Side-chain changes in a nanobody against a thioesterase

The target was a thioesterase from Alphaproteobacteria: MTTQHEQSVILAPRTVHLGEFAGWQTWTGADPYESITGPFYFRELVEGQVECAFRAEHRHLNGAGAVHGGCFMTFADFCCFAIAWRALEGRGAVTVALEGDFLAAGREGDLITARGEILRAGAALIFVRGIIAASGRQALSFSGILKRF

The starting nanobody was: QVQLVESGGGLVQAGGSLRLSCAASGRFSSIFEKGWYRQAPGKQRELVAAIALSGSTKYGDFVKGRFTISRGNAKNTVYLQMNSLSVEDTAVYYCAAIWSILDSSGKWIVGEFTYWGQGTQVTVSS

Backbone model:
Amino acid sequence: MTTQHEQSVILAPRTVHLGEFAGWQTWTGADPYESITGPFYFRELVEGQVECAFRAEHRHLNGAGAVHGGCFMTFADFCCFAIAWRALEGRGAVTVALEGDFLAAGREGDLITARGEILRAGAALIFVRGIIAASGRQALSFSGILKRF
Amino acid sequence: QVQLVESGGGLVQAGGSLRLSCAASGRFSSIFEKGWYRQAPGKQRELVAAIALSGSTKYGDFVKGRFTISRGNAKNTVYLQMNSLSVEDTAVYYCAAIWSILDSSGKWIVGEFTYWGQGTQVTVSS
């Protein structure tokens, strides 16, 4: 019985070639949940900083017409992986904690952006925190812990 | 929250130079863009210069190549080098933490200004 070694590692993100986020990276297509709830994108900036983004559309909204809190939390989870992407070194990981404080609503048409930092990257655990903004207004402050395999 | 402290303002002769510094501190201070705004008496606050996390820069039209924004080796310090100063540059200069993004076409997607410094006075004498 043959073990598939490549299937035990985290998938590399792919580069987007068309549209508003051309040149950015994404896991859309490979991540089933994000392929439904996103798409979500990230890019590396100078000095190793990561920026994440998506454009809020009708499908991201709750019944009151604002960006759904669950969408923000799904995006926050995506952001933790993107921010930590280099620190993961190709290893798979799972989110073991994710917390968020909702600060302002997002609206249809907003450019939702996020940035963050690694607080600590140990052998097993990576601690991440960040901010999600909607058209520059701080919408969510989050923190997360990833456990790598 | 981000705290911003400006320094380097003062009195200078027309044609002279000044270098403003801004030290940012506090939680998340490194993930905001930094910029400089100014406000002269009776005028609206206007953008002088901003530097994106990507390293891209943007200047107000009145700058005309005279000023340069840069980041120091310290992650939380930004500078504004002001050359060829004229009386019209007299104003209070504010360091600001800004949340914005450049799209793939290089266009600024301007967000809200989140944190401001106390300001530093620049006075240019004729």
């Amino acid at each position: 019985m043959t073990t598939q070694h490549e299937q035990s590692v985290i998938l590399a993100p792919r580069t987007v070639h068309l549209g508003e986020f051309a040149g950015w990276q994404t896991w859309t297509g490979a991540d089933p949940y994000e392929s439904i709830t996103g798409p979500f994108y990230f890019r590396e900036l100078v000095e190793g900083q990561v920026e994440c983004a998506f454009r809020a559309e009708h499908r991201h909204l709750n019944g009151a017409g604002a960006v759904h809190g669950g969408c923000f939390m799904t995006f926050a989870d995506f952001c933790c992986f993107a921010i930590a992407w280099r620190a993961l070194e190709g290893r798979g990981a799972v989110t073991v904690a994710l917390e968020g404080d909702f600060l302002a609503a997002g609206r249809e048409g907003d450019l939702i952006t996020a940035r963050g930092e690694i607080l600590r990257a140990g052998a097993a655990l990576i601690f991440v925190r960040g901010i999600i903004a909607a058209s520059g207004r701080q919408a969510l402050s989050f923190s997360g812990i990833l456990k790598r395999f | 929250q981000v705290q911003l402290v400006e320094s380097g303002g003062g009195l200078v002769q027309a044609g002279g130079s000044l270098r403003l510094s801004c030290a940012a501190s506090g939680r998340f201070s490194s993930i905001f863009e930094k910029g400089w705004y100014r406000q002269a008496p009776g005028k609206q606050r206007e953008l002088v210069a901003a530097i994106a996390l990507s390293g891209s820069t943007k200047y107000g039209d009145f700058v005309k190549g005279r000023f340069t924004i840069s980041r120091g080796n310290a992650k939380n310090t930004v500078y504004l080098q002001m050359n060829s100063l004229s009386v019209e540059d007299t104003a209070v200069y504010y360091c600001a933490a800004i949340w914005s993004i450049l799209d793939s076409s290089g266009k600024w997607i301007v967000g809200e200004f989140t944190y401001w410094g106390q300001g530093t006075q620049v006075t240019v004498s004729s």

All structures and shifts in binding described here were computed, and none was checked by measurement.

Step 1. The first change was Ile101Phe in the binder's CDR3 (numbering runs sequentially along each chain), where isoleucine rested against target Leu111 and Thr113. With this change, binding was predicted to be better, and the variant became the incumbent. Phenylalanine kept both neighbours and also reached target Trp24 and Glu51, so its ring probably covered surface that isoleucine had left open.

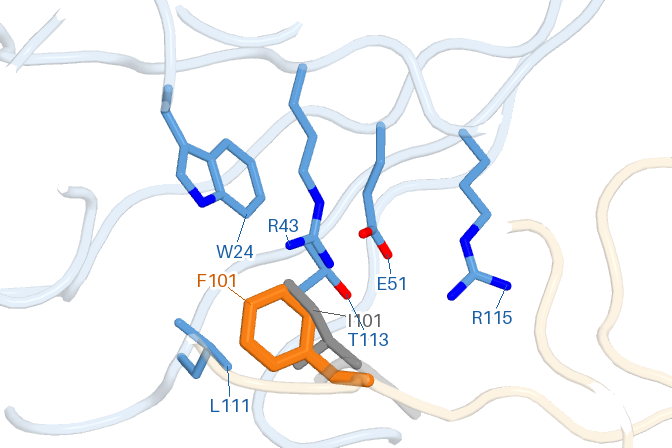
Ile101Phe, with the old side chain gray, the new one orange, and target residues including Trp24, Glu51, Leu111 and Thr113 blue. Dashes in these pictures mark polar contacts in a single prediction; the description keeps to bonds found in a majority of the models.

Step 2. Ile98Leu+Phe113Leu altered two CDR3 residues that had no consistent contact with the target. Predicted affinity turned out higher, and both changes were carried forward. Leu98 only grazed target Arg115, while Leu113 lay against target Gln138 and made a main-chain hydrogen bond with Gly136. The loop may have settled more snugly, though neither change could be credited alone.

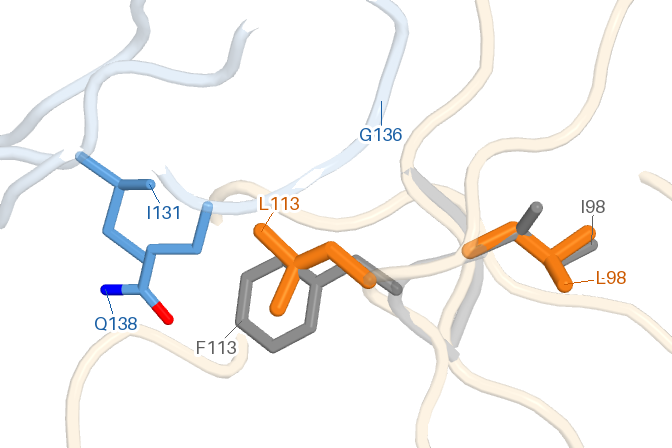
Ile98Leu+Phe113Leu with target Ile131, Gly136 and Gln138.

Step 3. Glu33Asp shortened a CDR1 side chain that formed a salt bridge with target Arg115. Afterwards, the modelled binder held on more tightly than the incumbent, and replaced it. Aspartate made the same bridge, so the contacts did not explain the gain. Possibly the shorter side chain gave up less freedom on pairing.

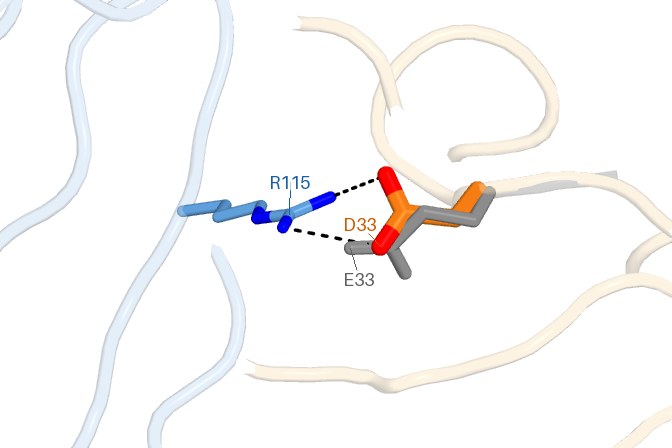
Glu33Asp beside target Arg115.

Step 4. Trp99Glu replaced a CDR3 tryptophan that hydrogen-bonded to target Thr113 and lay across Ala114, Arg115, Ile131 and Ala133. The computed effect on binding was severely detrimental, and the incumbent stood. The variant could not be placed reliably on the target. Presumably a carboxylate was a poor substitute for a broad ring on this largely nonpolar patch, even with an arginine nearby.

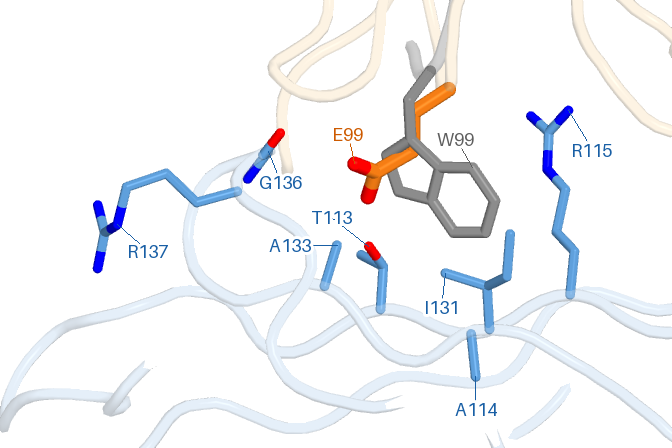
Trp99Glu laid onto the incumbent's pose, with target Thr113, Ala114, Arg115, Ile131 and Ala133.

Step 5. Ile31Asn changed a CDR1 residue that leaned on target Arg115 and Gly116, its backbone hydrogen-bonded to that arginine. The predicted verdict was destabilizing for binding, so isoleucine stayed. Asparagine kept the backbone bond and added hydrogen bonds to target Gln49 and the Gly116 backbone. However, the packing against Arg115 disappeared, as did the bond from binder Ser30 to target Glu117. New polar bonds must pay for displacing water, and these apparently did not cover the losses.

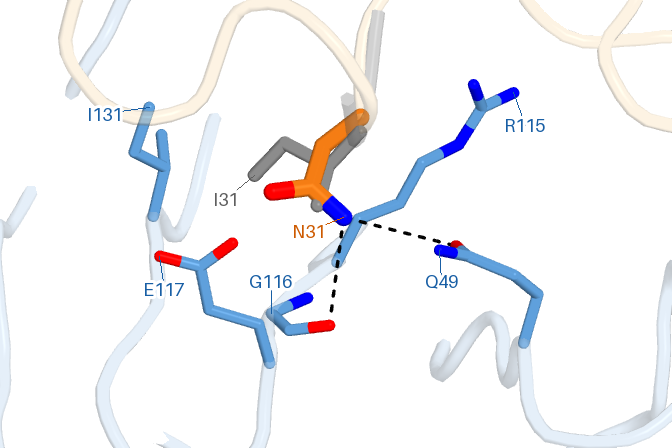
Ile31Asn with target Gln49, Arg115, Gly116 and Glu117.

Step 6. Phe101Glu put an acid in place of the ring touching target Trp24, Glu51, Leu111 and Thr113. This change was predicted to disfavor binding and was dropped. Glutamate merely brushed Leu111 and Thr113. Binder Leu102 lost its backbone bond to target Arg43, although binder Leu53 gained one to target Val46. Lost packing was the likely cost, perhaps compounded by a negative charge near Glu51.

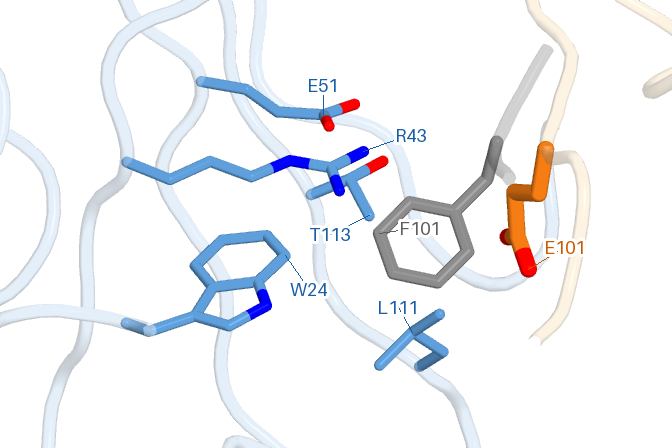
Phe101Glu with target Trp24, Arg43, Glu51, Leu111 and Thr113.

Step 7. Phe28Gly+Thr114Pro removed a CDR1 ring lying on target Arg129, Gly130 and Ile131, and replaced a CDR3 threonine that had no steady partner. With both made, binding was expected to be far poorer, and neither was kept. Gly28 offered only a backbone bond to target Glu117, and Pro114 skimmed Gln138. Binder Ile31 picked up target Ile131, but binder Leu113 let go of Gly136 and Gln138. The missing ring, a backbone constrained by proline, or both could have been responsible.

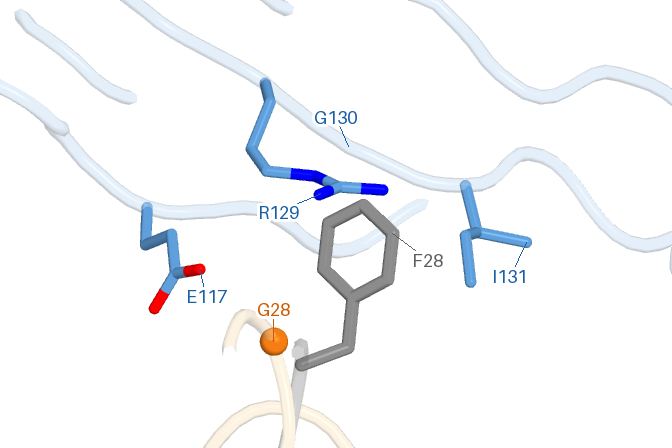
Phe28Gly with target Glu117, Arg129, Gly130 and Ile131.

Step 8. Leu53Val trimmed a CDR2 side chain that sat against target Leu45 and Arg115. Computed affinity came out essentially unchanged, and the incumbent remained. Valine kept Leu45 and traded Arg115 for Gln49, while target Glu117 lost its bond to binder Ser30 and gained contact with binder Phe28. These small exchanges seemed to cancel.

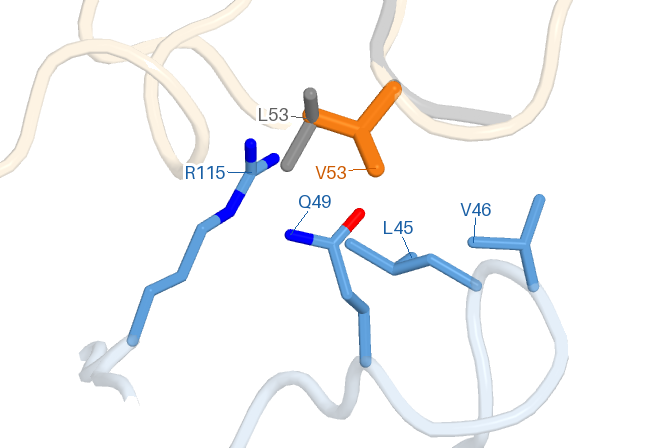
Leu53Val with target Leu45, Val46, Gln49 and Arg115.

Step 9. Trp99Gly deleted the side chain that bonded to target Thr113 and covered Ala114, Arg115, Ile131 and Ala133. The resulting binder was predicted to hold on far more loosely than the incumbent, and was set aside. No dependable binding geometry emerged. Since glycine adds no charge, losing the indole was probably enough to explain the glutamate result too.

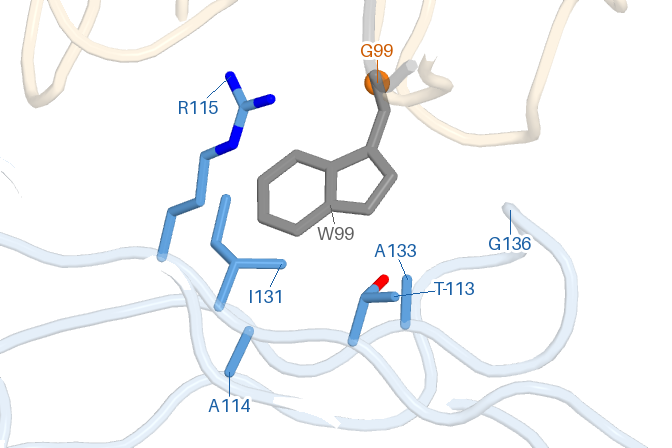
Trp99Gly laid onto the incumbent's pose, with target Thr113, Arg115, Ile131 and Ala133.

Step 10. Phe101Trp+Gly111Thr enlarged two CDR3 residues: the phenylalanine on target Trp24, Glu51, Leu111 and Thr113, and a glycine just reaching target Gly136. The modelled effect on binding was detrimental, and the pair was discarded. The new threonine settled against Gly136, but tryptophan retained only Leu111. Backbone bonds from binder Leu102 to target Arg43 and from binder Glu112 to Gly136 were lost. The indole may have been too bulky here, though its effect could not be separated from the threonine's.

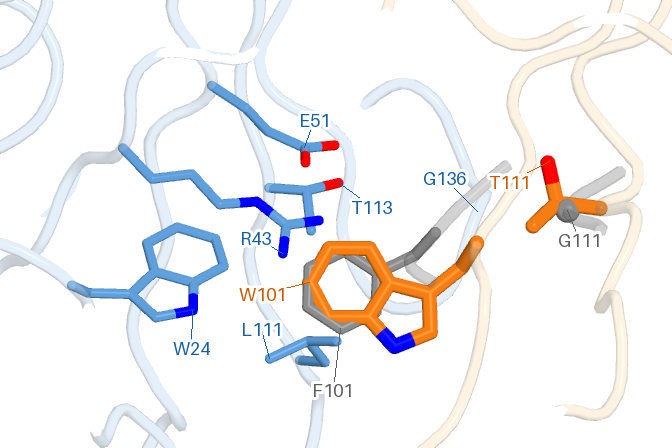
Phe101Trp+Gly111Thr with target Trp24, Glu51, Leu111, Thr113 and Gly136.

Step 11. Phe32Ile exchanged a CDR1 ring in contact with target Ile131 for a branched aliphatic group. The prediction judged it strongly destabilizing for binding, so phenylalanine stayed. Isoleucine lost Ile131 and made only glancing contact with target Arg115 and Gln138. Binder Arg27 came away from target Arg129, while binder Trp99 gained contact with Gly136. Hydrophobicity alone seemed insufficient without the ring's reach and flat shape.

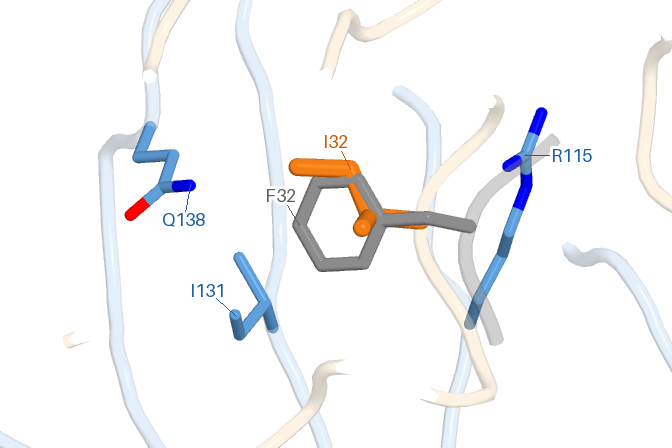
Phe32Ile with target Arg115, Ile131 and Gln138.

Step 12. Trp99Ile put a smaller hydrophobic residue where the indole met target Thr113, Ala114, Arg115, Ile131 and Ala133. The change was computed to disfavor binding heavily and was not kept. The variant's placement on the target was uncertain. Together with glutamate and glycine, this suggested a need for tryptophan's broad surface, its hydrogen bond, or both.

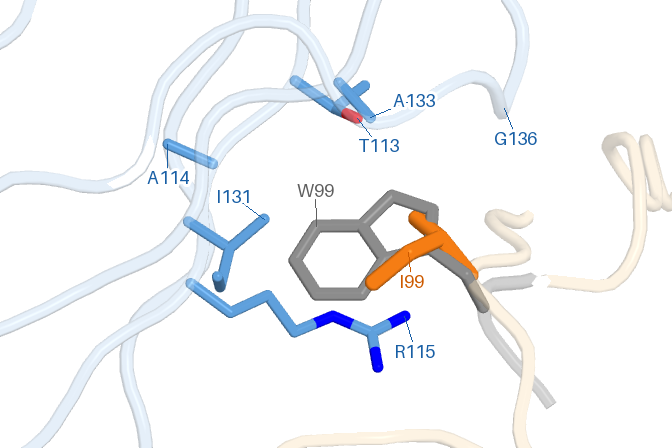
Trp99Ile with target Thr113, Ala114, Arg115, Ile131 and Ala133.

Step 13. Ser54Thr added a methyl group to a CDR2 residue that hardly reached target Leu45. With it, binding was expected to be comparable, and the incumbent was retained. Threonine lightly touched target Arg43, Leu45 and Val46. Binder Leu53 gained packing and a backbone bond with Val46, and binder Ser30 a backbone bond with target Gln49. These additions brought no evident benefit, perhaps because they lay at the rim of the interface.

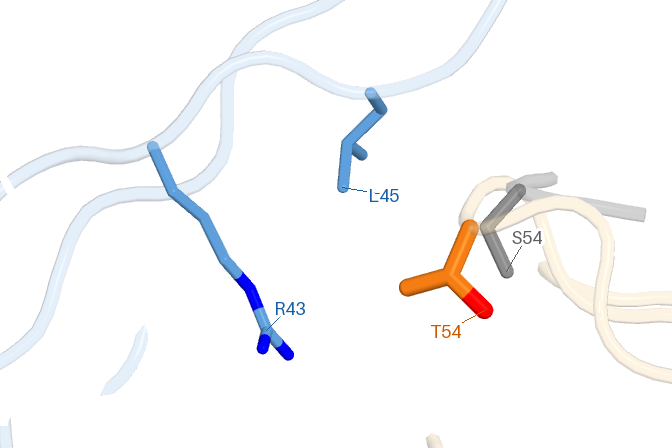
Ser54Thr with target Arg43 and Leu45.

Step 14. Glu112Gln neutralized a CDR3 residue that lay along target Arg137 and shared a main-chain hydrogen bond with Gly136. Predicted affinity turned out about the same, and glutamate stayed. Glutamine lost the Arg137 contact but kept the main-chain bond, suggesting that the charge contributed little.

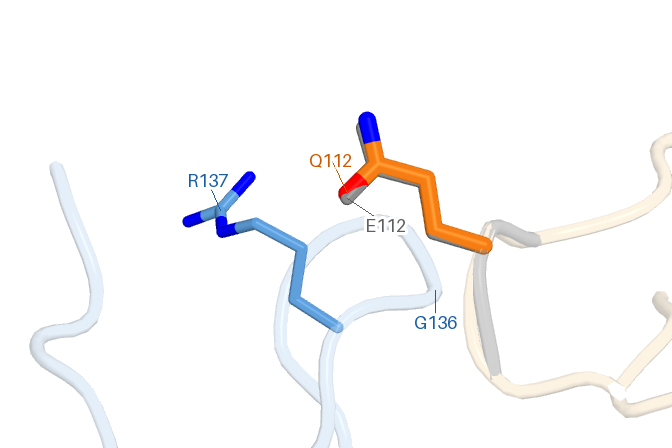
Glu112Gln with target Gly136 and Arg137.

Step 15. Ser100Tyr placed a large ring on a CDR3 residue whose backbone hydrogen-bonded to target Arg115. After this change, the modelled binder gripped far more loosely than the incumbent, which was kept. Tyrosine lost the bond and scarcely met Arg115, although binder Ile31 gained contact with target Ile131. The added bulk probably shifted the loop between binder Trp99 and Phe101.

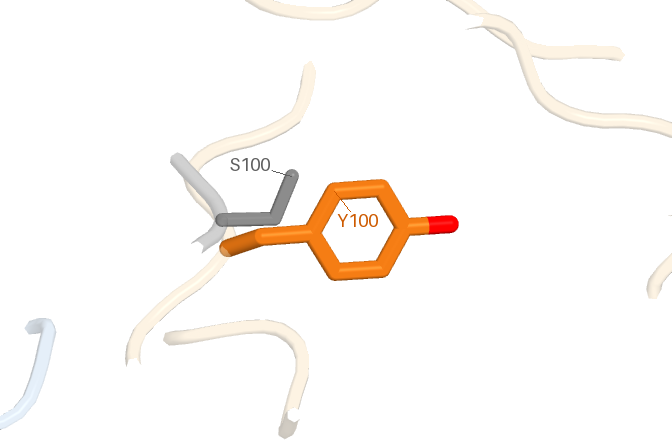
Ser100Tyr, with no target residue close enough to be drawn.

The best design overall carried Glu33Asp+Ile98Leu+Ile101Phe+Phe113Leu and was predicted to bind far better than the start, with a confidently modelled interface. Its sequence was: QVQLVESGGGLVQAGGSLRLSCAASGRFSSIFDKGWYRQAPGKQRELVAAIALSGSTKYGDFVKGRFTISRGNAKNTVYLQMNSLSVEDTAVYYCAALWSFLDSSGKWIVGELTYWGQGTQVTVSS

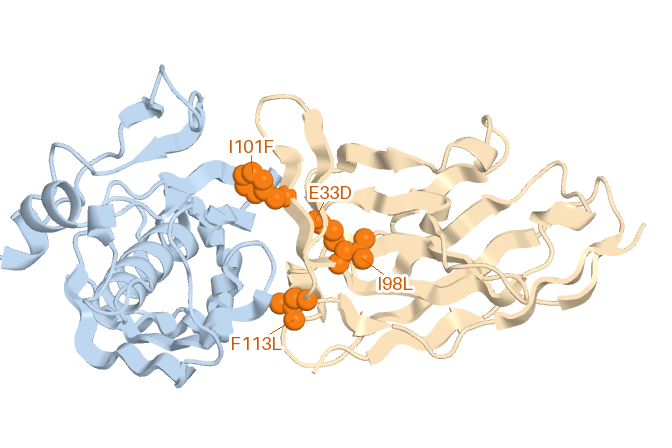
The whole final complex, with the target pale blue, the binder pale orange, and side chains that differ from the start as orange spheres.

The predictions favored a binder that laid aromatic rings on the target's strands around Arg115 and Ile131. In CDR3, that meant tryptophan at 99, a small serine at 100, and phenylalanine at 101 reaching target Trp24. Leucines at 98 and 113 were favored as a pair, with the main chain at 112 and 113 bonded to target Gly136. In CDR1, the preferences were nonpolar isoleucine at 31, phenylalanine at 32 and probably at 28, and aspartate at 33 bridging to target Arg115.

Conservative changes at binder positions 53, 54 and 112 made little predicted difference. The predictions argued against replacing the rings at 32 and 99 with smaller groups, even hydrophobic ones, against asparagine at 31 or an acid at 101, and against extra bulk at 100 or at 101 and 111 together. Additional hydrogen bonds alone did not signal a better design.